Target, an archaeal winged helix-turn-helix domain-containing protein: MAFNPTEKKLLNNLYAVRGWVSTRQIADRARLSWETADKYLKGLSEDDFVLQQSEGKKSLWKFNFDKWSELRKKSKKI

Starting antibody Fv, its heavy and light chains each numbered sequentially: VH: EVQLQQSGAELVRPGASVKLSCTASGFIFTNGPMHWVKQRPEQGLEWIGRISPSSGRTRYAPKFQDKATITADTSSNTAYLQLSSLTSEDTAVYYCTRNVYYPNGRVTYWGQGTTLTVSS VL: DIQMTQTTSSLSASLGDRVTISCRASQDIYGLLNWYQQKPDGTVKLLIYYTSRLASGVPSRFSGSGSGTDYSLTISNLEQEDIATYFCQQTLSHPFTFGGGTKVEIK

All structures and binding outcomes here were predicted by computation, and none was measured.

## Trial 1: heavy 33 and 52

Heavy P33A with S52A was predicted to be deleterious. Both original residues lay against target E46, and the serine also hydrogen-bonded to it. The variant could not be placed reliably, so loss of that hydroxyl was only a plausible cause.

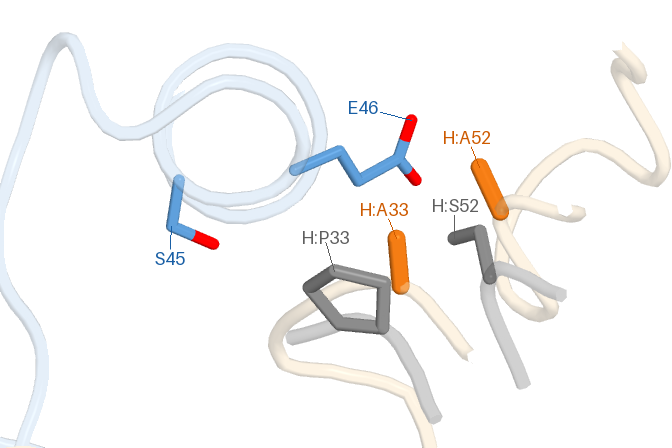
Heavy P33A and S52A beside target S45 and E46, with old side chains gray, new ones orange and target residues blue. Only one of the repeated predictions is pictured each time, with dashes for its possible hydrogen bonds; the text follows the consensus of the predictions, so the two can differ.

## Trial 2: four tyrosines

Heavy Y101F and Y102W with light Y30R and Y50K gave a far poorer predicted binder, with no dependable pose. Heavy Y101 had hydrogen-bonded to target D48, which phenylalanine's side chain cannot do. Light Y30 and Y50 had rested against target K74 and K67 respectively, where new positive charges may have been repelled.

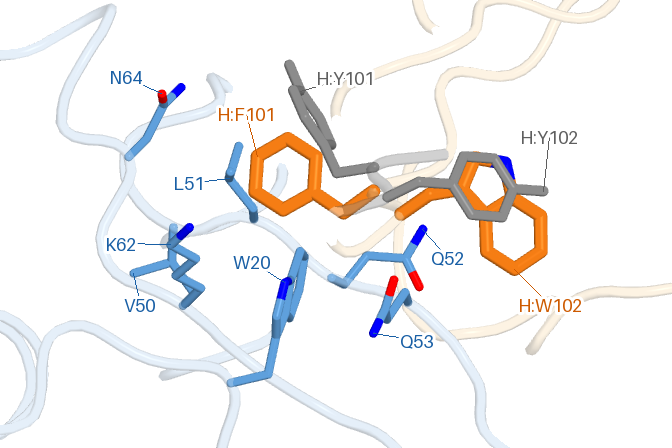
Heavy Y101F and Y102W overlaid on the parent pose, near target W20, L51 and Q53.

## Trial 3: light 29

Light I29V was predicted to be beneficial and entered the parent sequence. Neither side chain made steady target contact from this CDR-L1 position. Elsewhere, heavy N31 gained contact with target Q53 and lost a hydrogen bond to target S59. These shifts did not clearly explain the gain.

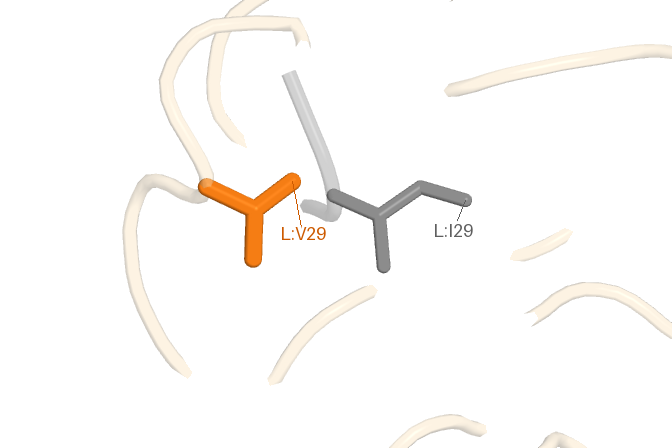
Light I29V, with no target residue close enough to draw.

## Trial 4: heavy 55 and light 32, 49 and 50

Combining heavy S55L with light L32D, Y49G and Y50N was predicted to be highly damaging. Light L32 had contacted target K67 and L71, and light Y50 target D66 and K67, while the other two only grazed the target. Polar replacements may have removed useful packing, but their placement was uncertain.

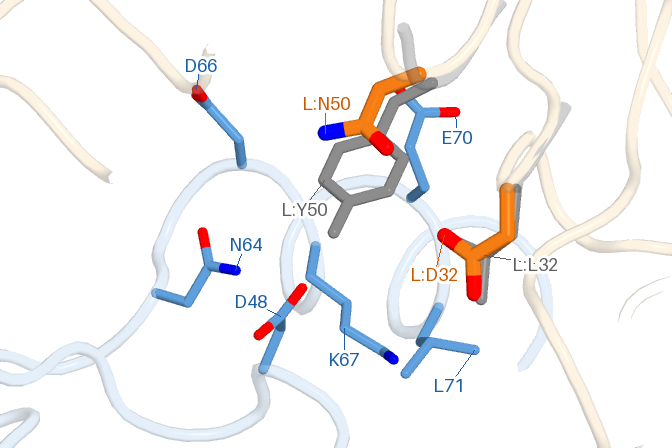
Light Y50N and L32D overlaid on the parent pose, near target D66, K67 and L71.

## Trial 5: heavy 101

The heavy Y101S variant was expected to be a weaker binder. The CDR-H3 tyrosine had lain against target D48 and L51 and hydrogen-bonded to the aspartate. Serine touched target W20 and L51 but lost D48, whose hydrogen bond with heavy N99 also disappeared. Serine was probably too short to span this patch.

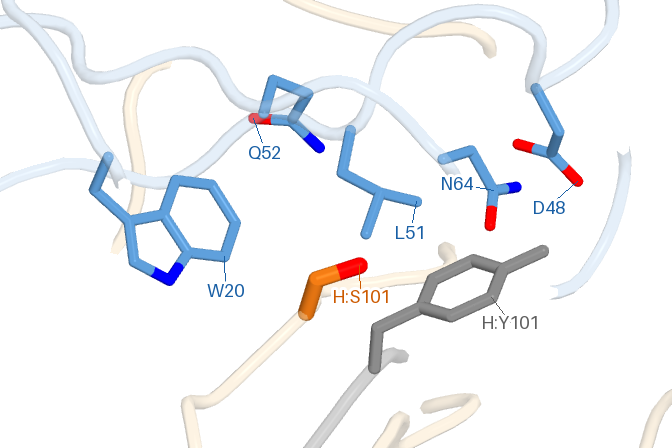
Heavy Y101S near target W20, D48 and L51.

## Trial 6: heavy 31

Heavy N31E was predicted to be neutral and was not kept. Like asparagine, glutamate sat against target Q52 and Q53. It hydrogen-bonded to the backbone of target S54, whereas asparagine had bonded to Q52 and S54. This strand apparently accepted more than one polar arrangement.

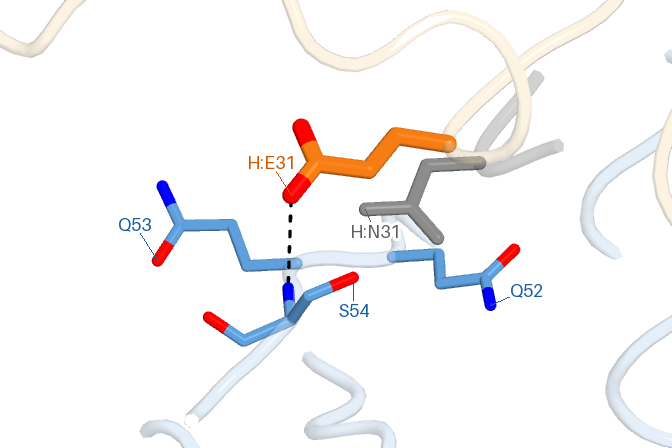
Heavy N31E beside target Q52, Q53 and S54.

## Trial 7: CDR-H1 and CDR-H3

Heavy I28T, N31H, V100L and Y101W produced a better predicted binder, which became the parent sequence. Heavy T28 hydrogen-bonded to target S54, which isoleucine had only brushed. Heavy H31 kept asparagine's bond to that serine and lay along target Q52, S54 and S59.

Heavy W101 still covered target D48 and L51, exchanging tyrosine's bond to D48 for a backbone hydrogen bond with Q53. Heavy position 100 made no steady contact before or after. Better pairing with the target strand may have helped, but no substitution was isolated.

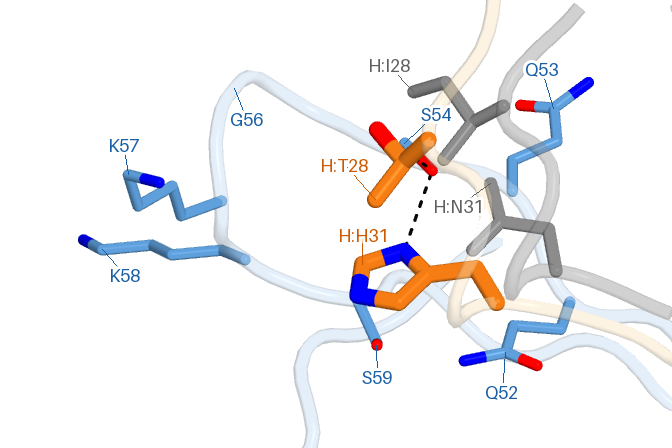
Heavy N31H and I28T near target Q52, S54 and S59.

## Trial 8: heavy 104 and light 92

Heavy N104D with light L92F was predicted to be strongly deleterious. Heavy N104 had no steady target contact, and light L92 only skimmed target M1 and L71. With no reliable pose for the variant, the contacts left the loss unexplained.

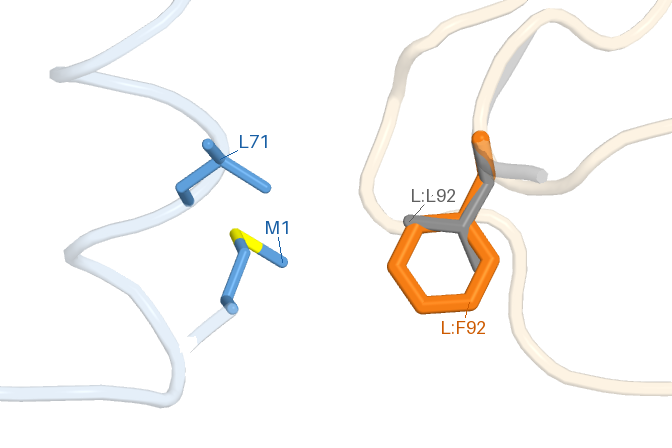
Light L92F overlaid on the parent pose, near target M1 and L71.

## Trial 9: heavy 52 and 104

Pairing heavy S52A with N104D gave a much poorer predicted binder, whose placement was uncertain. Alanine could not supply serine's hydrogen bond to target E46, while aspartate added negative charge at a position without steady contact. Either could have contributed.

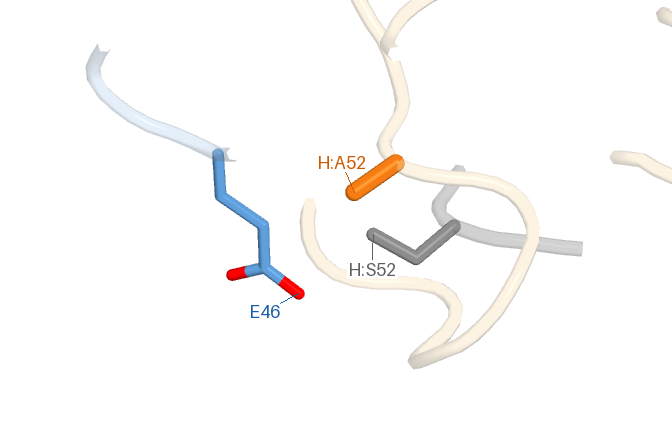
Heavy S52A beside target E46.

## Trial 10: substitutions across four loops

Heavy R57N and Y102V with light G31L and R53N were predicted to be severely damaging. Heavy R57 had formed a salt bridge with target E46, and light R53 with target D66, while the other positions made only marginal contact. No trustworthy pose emerged, but lost charge pairing was a likely cause.

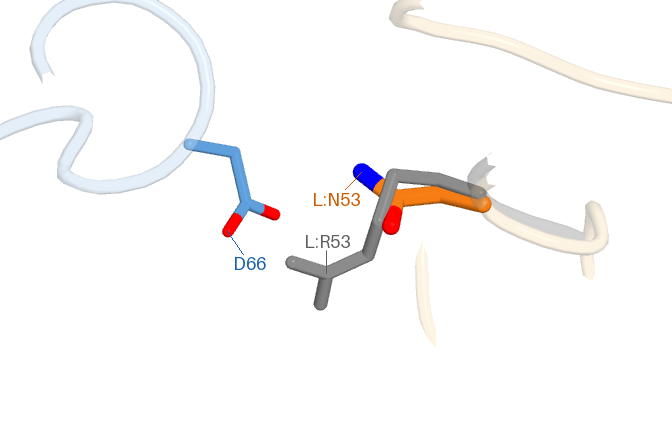
Light R53N overlaid on the parent pose, beside target D66.

## Trial 11: heavy 52

With heavy S52A alone, the design was expected to be a far weaker binder. Alanine still touched target E46 but lost the hydrogen bond, and heavy T28 lost its bond to target S54. The serine hydroxyl therefore seemed important as a donor to the carboxylate, and its removal could account for trials 1 and 9.

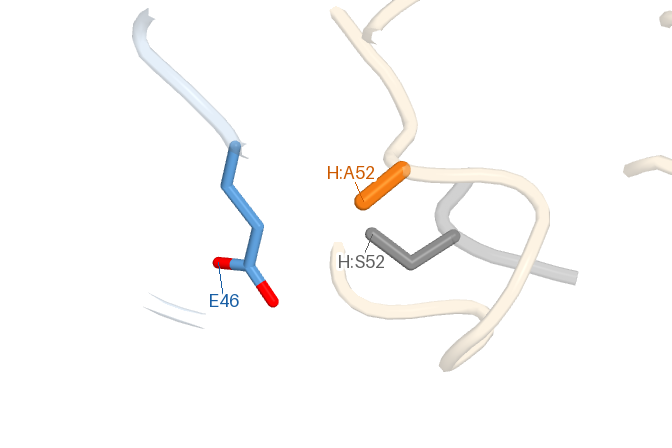
Heavy S52A next to target E46.

## Trial 12: heavy 107 and light 92

Heavy V107R with light L92F was predicted to be advantageous, and both joined the parent sequence. Phenylalanine settled against target L71, a hydrophobic partner that leucine had scarcely reached. Neither residue at heavy 107 made steady contact, although an indirect contribution remained possible. The result cast suspicion on heavy N104D in trial 8.

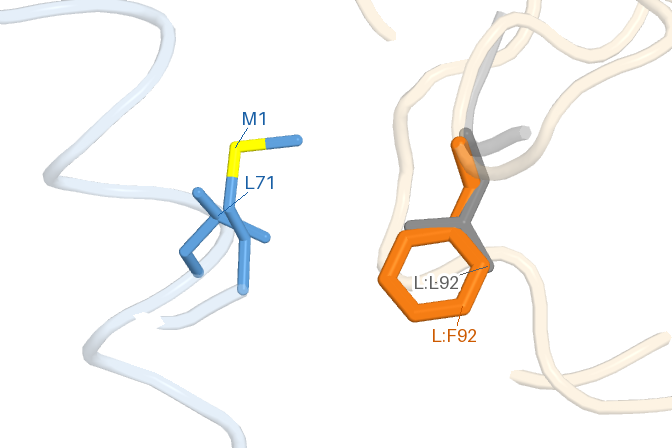
Light L92F near target M1 and L71.

## Trial 13: heavy 31, 101, 103 and 107

Heavy H31N, W101Y, P103I and R107I yielded a far poorer predicted binder that could not be placed with confidence. Heavy H31 had hydrogen-bonded to target S54 and S59, and heavy W101 had covered target D48 and L51. The other two had little or no contact. The reversions may have loosened the fit to the strands, or losing proline may have reshaped CDR-H3.

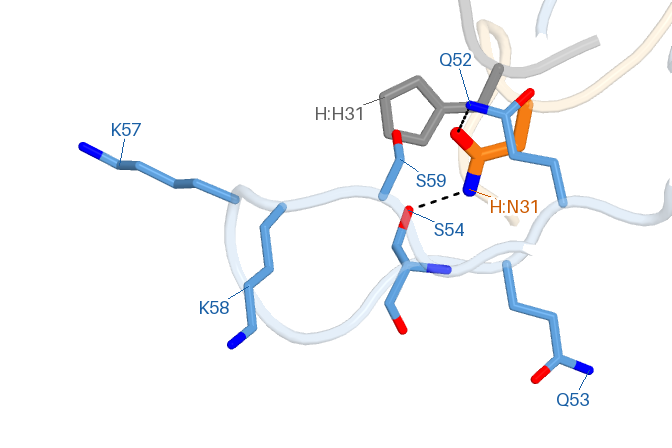
Heavy H31N near target Q52, S54 and S59.

## Trial 14: heavy 32

Heavy G32L was predicted to be highly deleterious. Glycine had grazed target Q52, and leucine added only a glancing contact with target S45. Neighboring heavy H31 lost its hydrogen bond to target S54 and its packing against S54 and S59, while gaining contact with target K42. The added bulk apparently rearranged CDR-H1.

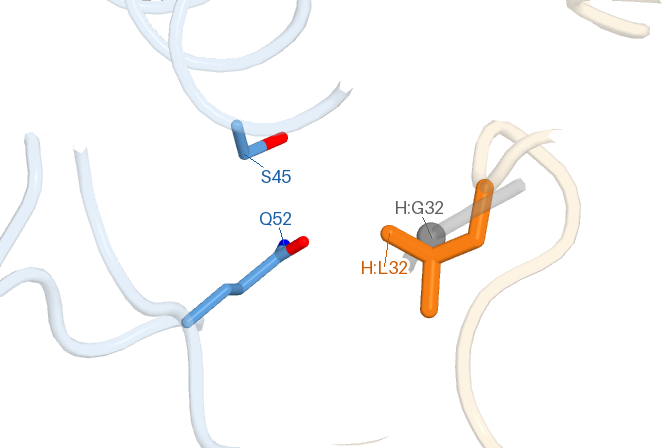
Heavy G32L beside target S45 and Q52.

## Trial 15: light 32

Light L32P was expected to make a much weaker binder. Leucine had rested against target K67 and L71 on a helix. Proline reaches less far and constrains the backbone, so it may have both removed packing and distorted CDR-L1, though no reliable pose showed this.

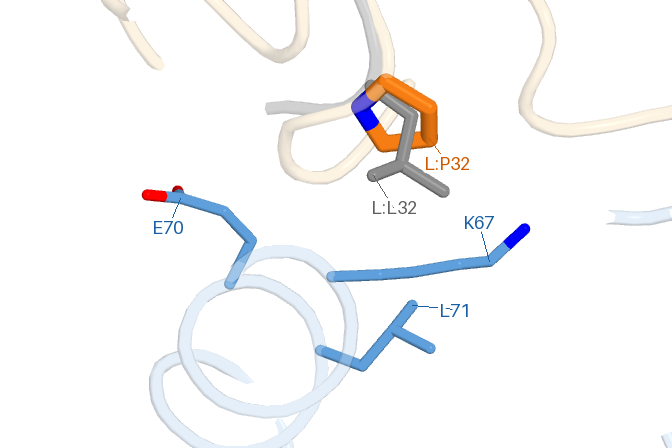
Light L32P overlaid on the parent pose, near target K67, E70 and L71.

## Trial 16: heavy 57 and light 53

Heavy R57N with light R53N was predicted to be very damaging. Heavy N57 hydrogen-bonded to target E46 in place of the salt bridge, and heavy S52 lost its bond to that glutamate. Light N53 hardly reached target D66, giving up arginine's salt bridges to target D66 and E70 and its hydrogen bond to S69. These acidic sites appeared to favor long, positive side chains, though neither arginine was tested alone.

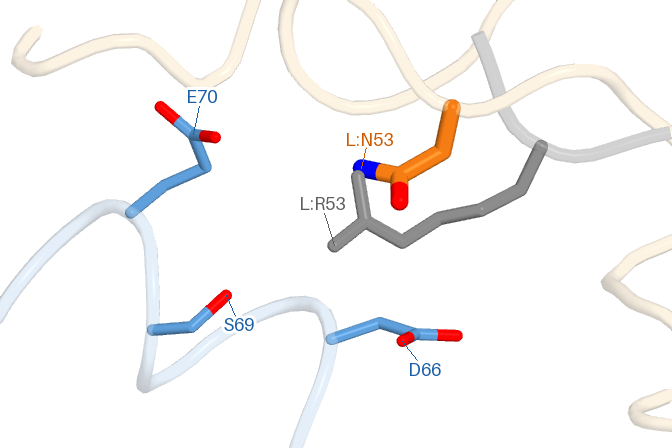
Light R53N near target D66, S69 and E70.

## Trial 17: light 50

Light Y50V gave a far poorer predicted binder. Tyrosine had hydrogen-bonded to target N64 while lying across target D66 and K67. Valine lacks both the hydroxyl and the broad ring, which plausibly explained the loss, although the variant's pose was unresolved.

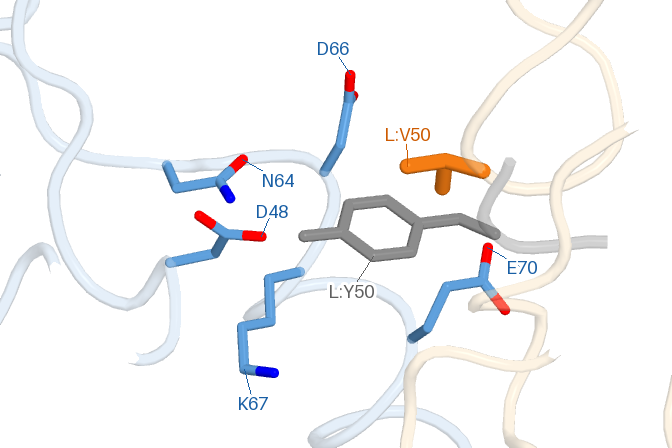
Light Y50V overlaid on the parent pose, near target N64, D66 and K67.

## What the predictions favored

The best design came from trial 12: VH: EVQLQQSGAELVRPGASVKLSCTASGFTFTHGPMHWVKQRPEQGLEWIGRISPSSGRTRYAPKFQDKATITADTSSNTAYLQLSSLTSEDTAVYYCTRNLWYPNGRRTYWGQGTTLTVSS VL: DIQMTQTTSSLSASLGDRVTISCRASQDVYGLLNWYQQKPDGTVKLLIYYTSRLASGVPSRFSGSGSGTDYSLTISNLEQEDIATYFCQQTFSHPFTFGGGTKVEIK

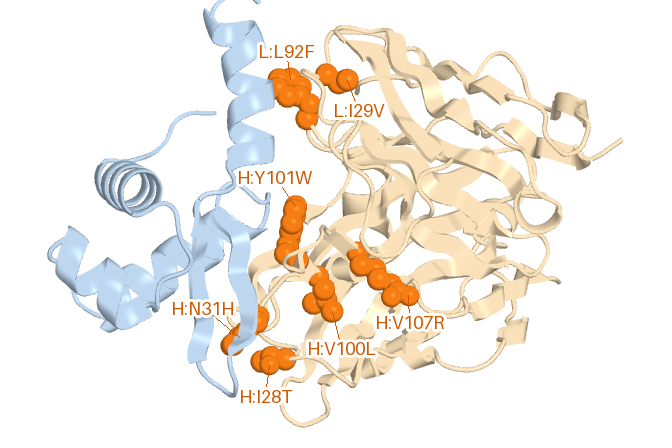
The final complex, with the target pale blue, the binder pale orange and side chains changed from the start as orange spheres.

It carried heavy I28T, N31H, V100L, Y101W and V107R with light I29V and L92F. It was expected to be a far stronger binder than the starting design, with moderate confidence in its modelled interface.

The predictions favored positive charges and hydrogen-bond donors at the target's acidic sites. Heavy R50, S52 and R57 surrounded target E46, and light R53 paired with target D66 and E70. Along the target strands, they favored polar side chains at heavy 28 and 31, glycine at heavy 32, and a large aromatic at heavy 101 over target D48 and L51. The helix bearing target K67, L71 and K74 suited aromatic or hydrophobic partners at light Y30, L32, Y50 and F92. Light V29 helped without steady contact.

Single substitutions argued against removing the heavy S52 hydroxyl, shrinking heavy 101 or light Y50, adding bulk at heavy G32, or placing proline at light 32. Combined substitutions argued against neutralizing heavy R57 and light R53 together and, less certainly, against aspartate at heavy 104.